# Fitting a nanobody to a Paenibacillus DUF2564 protein

A methionine stands out from a largely polar helical surface on the target, a DUF2564 domain-containing protein from Paenibacillus. The binder is a nanobody (VHH) modelled against this surface.

Target sequence: MSRKDSSMNEQTPLTQAQNSIDKLRHAVSQALSHPTDQSVEQAHTALERAQNAVDTAVLNETGANQQPVEFAQELLGEEMSRLNKLSAD

Starting nanobody: QVQLQESGGGLVQPGGSLRLSCAASGRPISYFNMGWFRQAPGKGREFVASINPVTRRLDYTDSVKGRFTISRDNAKNTMYLQMNNLKPEDTATYYCARSDDPDTGIRPEEYDHWGQGTQVTVSS

Predicted structure:
């Protein structure tokens, strides 16, 4: 089996959470700009993935990452609020 | 559209237990700040417990700490309140509530949607 590029081998739980939030922000922005059943569903899927990644980062938090993990939670909450307003009853 | 329906109330002796359920329709409750409130006759709605959708933090009013447990089952889109060691002062109508804002606190006016309520009576 081929070895992967070592500069790209692994992500930390924090880095994975940050990347998932970036993808979430993009998906939410797309749903807000072009609200279709598909774009809204994609934003909710991205939300679920970002929440799971942030949860994992919280569980693996070691003190040194406390501020970045808390900031990731704040960003997740902001995107959740934006999406809730679009999908509100 | 969202609908919240409480169930599980009833008459119980002091020291007894009840489990309240809040079945939600519409969007998954995991996206929202969900809470339990109660209202005794002639009083306003009092915060009981909540679960934050981002941090998963559980908050309780002091008088129920150690006796009540809030939880949820996301697959059933249902929130629960397990009430143990019930006391006459817990007698009230219990309401579940949902807020669209993850930063919601303990004030009833911060919640956007409410159930119809379920009666809990603890007779001494």
């Amino acid at each position: 089996m081929s070895r992967k590029d070592s500069s790209m081998n692994e992500q930390t739980p924090l880095t994975q959470a940050q990347n998932s939030i970036d993808k979430l922000r993009h998906a939410v922005s797309q749903a807000l700009s072009h609200p279709t059943d598909q774009s809204v569903e994609q934003a909710h899927t991205a939300l679920e993935r970002a929440q799971n990644a942030v949860d994992t980062a919280v569980l693996n938090e070691t003190g040194a990452n406390q501020q970045p993990v808390e900031f990731a939670q704040e960003l997740l909450g902001e995107e959740m609020s934006r999406l809730n307003k679009l999908s509100a009853d | 559209q969202v609908q919240l329906q409480e169930s599980g109330g009833g008459l119980v002796q002091p020291g007894g237990s009840l489990r309240l359920s809040c079945a939600a329709s519409g969007r998954p409750i995991s996206y929202f700040n969900m809470g339990w409130f109660r209202q005794a006759p002639g009083k306003g709605r009092e915060f009981v417990a909540s679960i934050n959708p981002v941090t998963r933090r559980l908050d309780y009013t002091d008088s129920v700490k150690g006796r009540f447990t809030i939880s949820r089952d996301n697959a059933k889109n249902t929130m629960y309140l397990q009430m143990n060691n019930l006391k006459p002062e817990d007698t009230a109508t219990y309401y579940c509530a949902r807020s669209d804002d993850p930063d919601t606190g303990i004030r009833p006016e911060e919640y956007d949607h409410w159930g119809q309520g379920t009666q809990v009576t603890v007779s001494s």

All structures and binding outcomes here are computational estimates, and none has been measured. Numbering runs sequentially along each chain, not by an antibody scheme.

At the start, binder P53, V54 and P102 surround that methionine, target M80, while binder Y31, F32 and D100 meet target N84. Each candidate is made from, and compared with, the reference, meaning the best design so far. Mutations carry forward only when a candidate becomes the reference.

## 1. Position 27

What follows from changing R to Q at position 27, in CDR1?

The candidate is predicted to bind more weakly. Binder R27 lies against target H44 and S87 and hydrogen bonds to both. Glutamine is shorter and uncharged, so it may fail to span them, though the candidate cannot be placed reliably enough to tell.

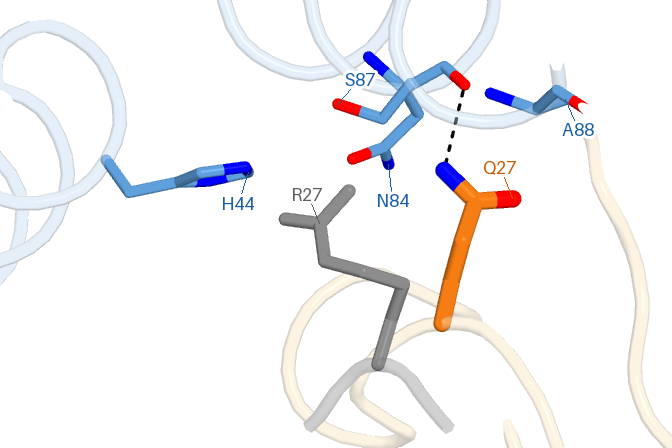
R to Q at position 27, with the old side chain gray, the new one orange, and target H44, N84, S87 and A88 blue. Each close-up shows one of several predicted models, with close polar atoms joined by dashes; the text goes by what most predictions agree on, which may be fewer bonds.

## 2. Positions 27, 32 and 56

What if R to Q at position 27 comes with F to S at position 32 in CDR1 and R to H at position 56 in CDR2?

Predicted affinity is lower. Besides the contacts of binder R27, this puts at risk the packing of F32 on target N84 and the salt bridge from binder R56 to target D55. The new pose is uncertain, and the cost cannot be divided among the mutations.

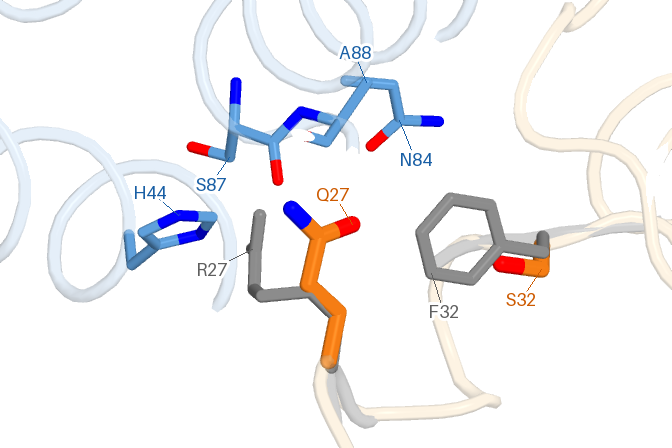
R to Q at position 27 and F to S at position 32, laid onto the reference pose, with target H44, N84 and S87.

## 3. Position 30

How does S to E at position 30, in CDR1, fare?

It is predicted to be helpful, and the candidate becomes the reference. Neither side chain keeps a steady contact with the target, so the contacts do not explain the gain.

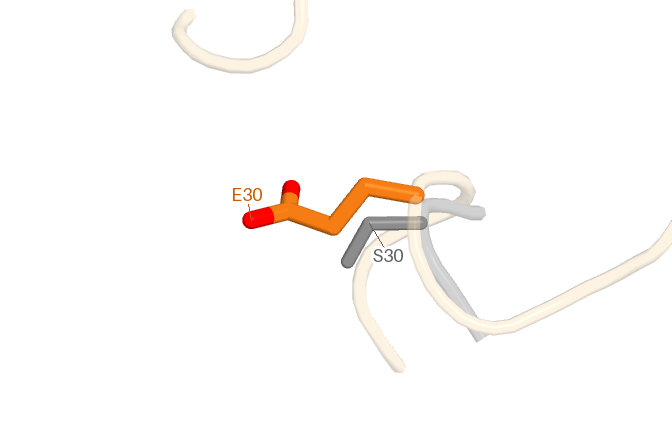
S to E at position 30, with no target residue near enough to draw.

## 4. Position 31

What is the effect of Y to I at position 31, in CDR1?

The calculation strongly disfavors it. Binder Y31 rests on target L47 and has a backbone hydrogen bond with target N84, whereas the candidate finds no dependable pose. Isoleucine is hydrophobic, but its short, branched shape may be a poor substitute for a broad ring.

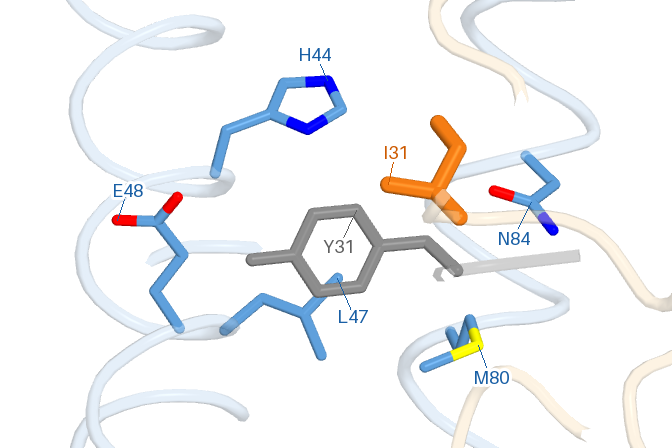
Y to I at position 31, with target H44, L47, E48, M80 and N84.

## 5. Position 27

What does R to F at position 27 do?

It is predicted to be harmful. In this reference, binder R27 touches and hydrogen bonds to target H44, while F27 holds no lasting contact. Binder Y31 gains packing on target M80, but binder D100 loses its packing on target N84. A long, flexible hydrogen bond donor seems to suit this polar edge better than a rigid ring.

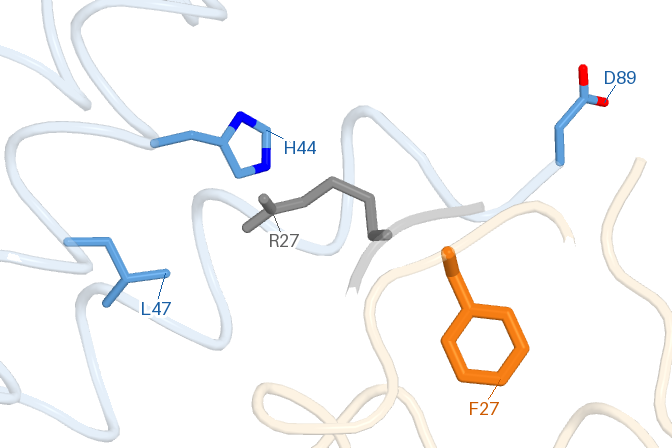
R to F at position 27, with target H44, L47 and D89.

## 6. Positions 53, 54 and 100

How do P to R at position 53 and V to Y at position 54, in CDR2, combine with D to N at position 100, in CDR3?

Predicted affinity is far lower. Binder P53 and V54 both sit against target M80, with V54 also touching target Q73, and binder D100 engages target N84. Two bulky replacements could crowd the methionine, but with three mutations and no trustworthy pose, the cause stays open.

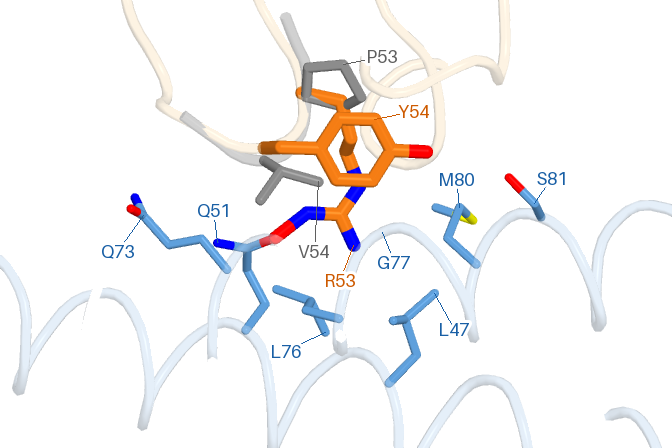
V to Y at position 54 and P to R at position 53, with target Q51, Q73, G77 and M80.

## 7. Positions 31, 56 and 102

What comes of Y to S at position 31, R to Y at position 56 and P to E at position 102, one in each CDR?

This candidate is predicted to bind much more weakly, and its placement is unresolved. It gives up the ring on target L47, the positive charge paired with target D55, and the proline covering target G77, M80 and S81. Any of these losses could contribute.

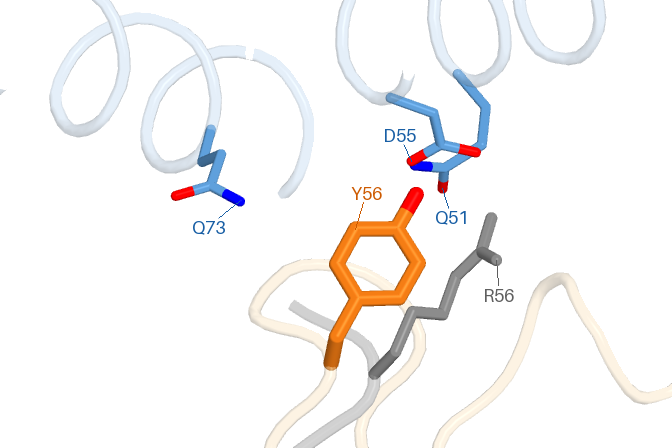
R to Y at position 56, laid onto the reference pose, with target Q51, D55 and Q73.

## 8. Positions 26, 100 and 101

What happens with G to K at position 26, in CDR1, and D to E at positions 100 and 101, in CDR3?

The candidate is predicted to bind more tightly, and all three mutations enter the reference. Binder D101 only grazes target S81, but E101 hydrogen bonds to it and forms a salt bridge with target K85. The extra methylene plausibly brings the same charge within reach.

Binder E100 keeps the packing and backbone hydrogen bond with target N84, and position 26 has no steady contact before or after. Target H44 loses its contacts with binder R27 and gains packing from binder Y31. E101 is the most visible explanation, but this candidate does not isolate it.

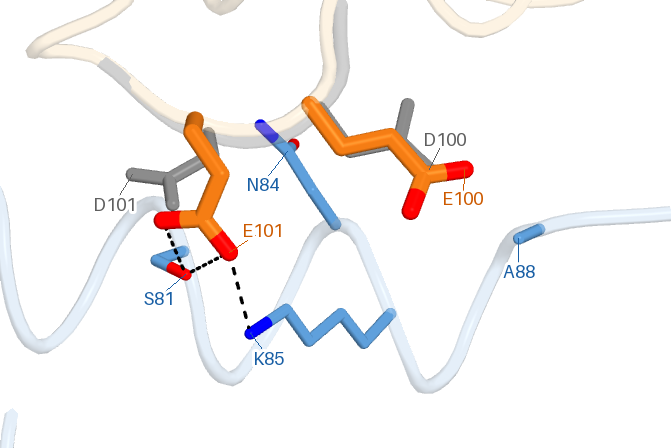
D to E at positions 100 and 101, with target S81, N84, K85 and A88.

## 9. Positions 31, 100 and 101

Where do Y to F at position 31, E to T at position 100 and E to N at position 101 leave the design?

The combination is disfavored by the calculation. Binder F31 preserves the tyrosine's contacts. T100 still touches target N84 but lacks the backbone hydrogen bond, and binder N101 lets go of target S81 and K85. Binder E30 also comes near the like charge of target E48. The lost polar contacts in CDR3 are a reasonable, unproven explanation.

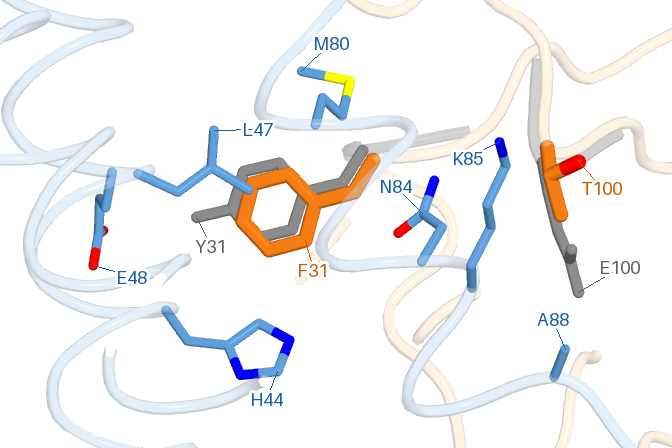
Y to F at position 31 and E to T at position 100, with target L47, M80, N84 and K85.

## 10. Positions 27, 53 and 55

How does the design respond to R to L at position 27, P to V at position 53 and T to E at position 55?

Its predicted affinity is much lower, with no clear docking arrangement. Leucine cannot replace the hydrogen bond from binder R27 to the backbone of target N84. Valine removes the proline that rests on target M80 and may shape CDR2, and glutamate adds charge where binder T55 just brushes target Q73. Their separate effects are unknown.

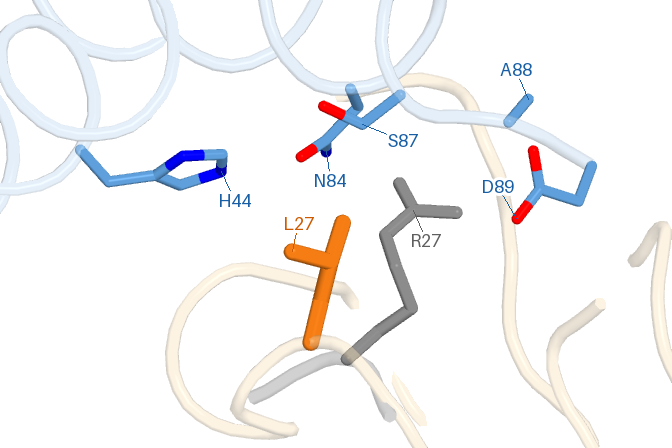
R to L at position 27, laid onto the reference pose, with target H44, N84 and S87.

## 11. Positions 27, 32 and 56

What about R to H at position 27, F to N at position 32 and R to T at position 56?

Together they are predicted to be very harmful. In the reference, binder R27 reaches target N84 and S87, binder F32 leans on N84, and binder R56 lies along target Q51 while pairing with target D55. Shorter side chains and lost charge may undo these contacts, although no reliable pose confirms it.

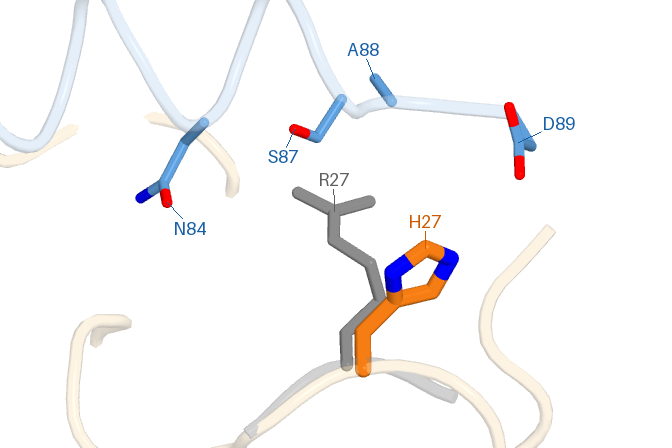
R to H at position 27, laid onto the reference pose, with target N84, S87, A88 and D89.

## 12. Position 54

What does V to H at position 54 bring?

The candidate is predicted to bind far more weakly. Binder V54 nestles against target Q73 and M80 and has a backbone hydrogen bond with target Q51. Histidine yields no convincing pose, just as the candidate containing tyrosine here does not. Both results suggest a space suited to a compact nonpolar side chain.

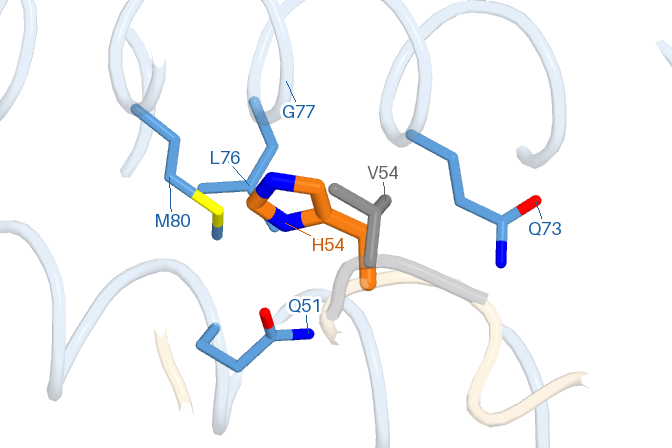
V to H at position 54, laid onto the reference pose, with target Q51, Q73, L76, G77 and M80.

## 13. Position 102

How does P to Y at position 102, in CDR3, turn out?

Predicted affinity is far higher, making this the new reference. Binder P102 contacts target G77 and M80. Y102 instead lies over target G77 and E78 and adds a backbone hydrogen bond with target S81.

Glycine has no side chain, so it leaves a shallow opening on a helix that a flat ring may fill. Removing proline also frees the loop's backbone, which could help the hydrogen bond form. The gain comes even though binder Y31 parts from target H44 and binder E101 loses its hydrogen bond to target S81.

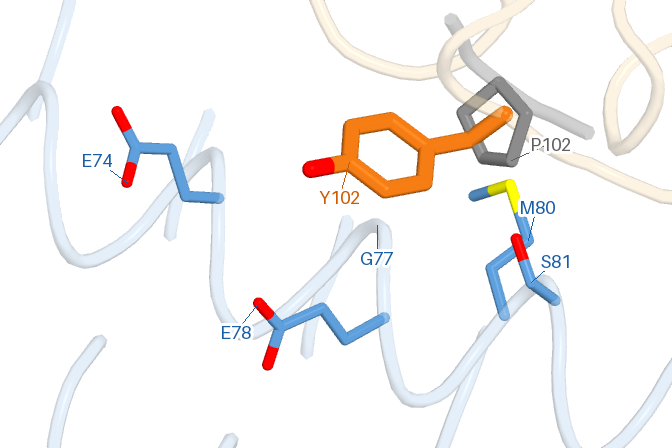
P to Y at position 102, with target E74, G77, E78, M80 and S81.

## 14. Position 102

What follows from Y to L at position 102?

The mutation is strongly disfavored by the calculation. The tyrosine's fit against target G77, E78 and S81 gives way to an uncertain pose. Leucine is also free of proline's backbone constraint, so the advantage of tyrosine probably depends on its own side chain, perhaps its flat face.

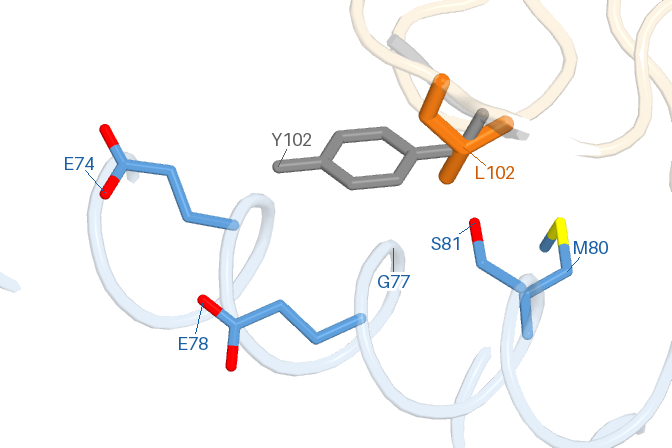
Y to L at position 102, with target E74, G77, E78, M80 and S81.

## 15. Position 55

What is the effect of T to K at position 55, in CDR2?

It is predicted to be very harmful. Either residue only skims target Q73, but the neighbors change: binder V54 loses its backbone hydrogen bond with target Q51, and binder R56 stops packing on that glutamine. Threonine may therefore support the loop's shape, or lysine's charge may disturb the adjacent arginine.

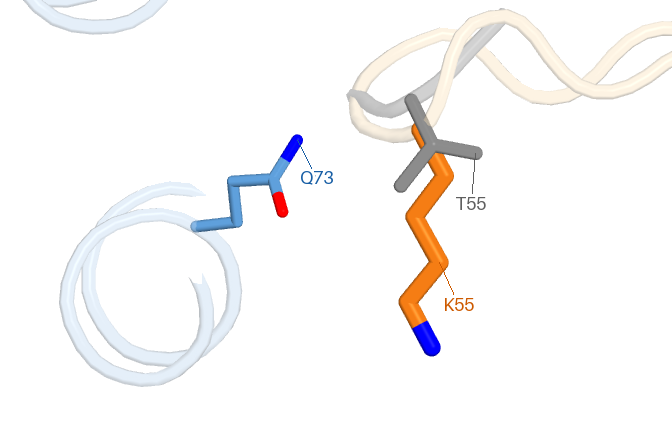
T to K at position 55, with target Q73.

## 16. Position 31

How does Y to F at position 31 fare by itself?

Predicted affinity is about the same, and the reference keeps tyrosine. Binder F31 retains the packing on target L47 and M80 and the backbone hydrogen bond with target N84. It also touches target E48, while binder R27 loses its packing on target S87. Set beside the isoleucine result, this suggests that the ring matters and the hydroxyl is dispensable.

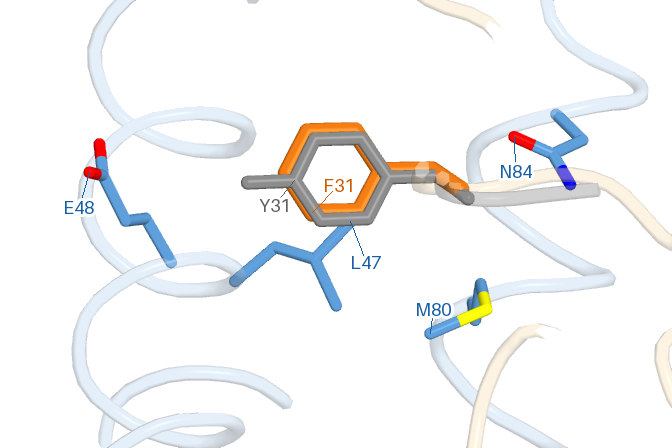
Y to F at position 31, with target L47, E48, M80 and N84.

## 17. Position 101

What does E to N at position 101 do alone?

It is predicted to be harmless, with no clear gain, so glutamate stays. The salt bridge with target K85 becomes a hydrogen bond, which apparently serves about as well. That cautions against crediting the salt bridge alone for candidate 8. It also turns suspicion toward binder T100 in candidate 9, although that candidate lacks Y102, so the comparison is imperfect.

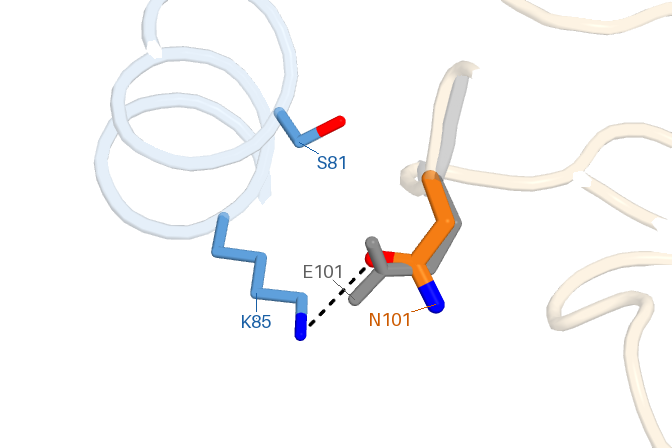
E to N at position 101, with target S81 and K85.

## What the target asks of a binder

The best design is candidate 13, predicted to bind far more tightly than the start. It carries G to K at position 26, S to E at position 30, D to E at positions 100 and 101, and P to Y at position 102.

Final nanobody: QVQLQESGGGLVQPGGSLRLSCAASKRPIEYFNMGWFRQAPGKGREFVASINPVTRRLDYTDSVKGRFTISRDNAKNTMYLQMNNLKPEDTATYYCARSEEYDTGIRPEEYDHWGQGTQVTVSS

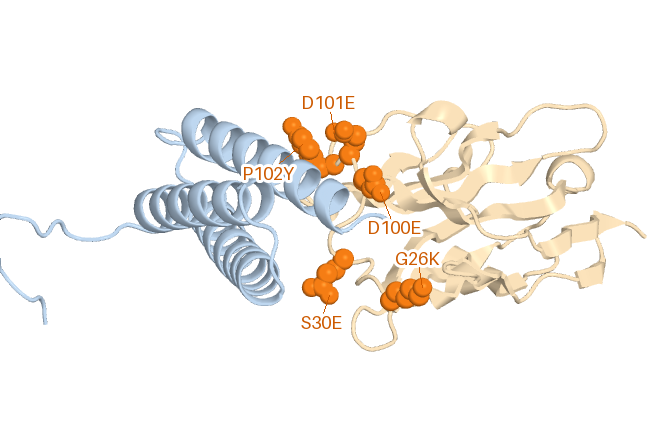
The whole final complex, with the target pale blue, the binder pale orange and side chains that differ from the start as orange spheres.

The confidently modelled interface uses all three CDRs. The predictions favor aromatic rings at two binder positions: tyrosine at 102, over target G77 and E78, and tyrosine or phenylalanine at 31, against target L47 and M80. They also favor keeping CDR2 intact, with compact P53 and V54 on target M80, threonine at binder position 55, and binder R56 opposite target D55.

Around target N84, the favored binder has a long hydrogen bond donor in R27, a ring in F32, and E100 with its backbone hydrogen bond. Binder position 101 accepts glutamate or asparagine as a polar partner for target K85. Support for binder K26, F32, P53, R56 and E100 comes only from combined mutations, and the benefit of E30 is unexplained.

The predictions disfavor branched aliphatic replacements for the rings at 31 and 102, a bulky polar ring at 54, lysine at 55, and glutamine or phenylalanine at 27.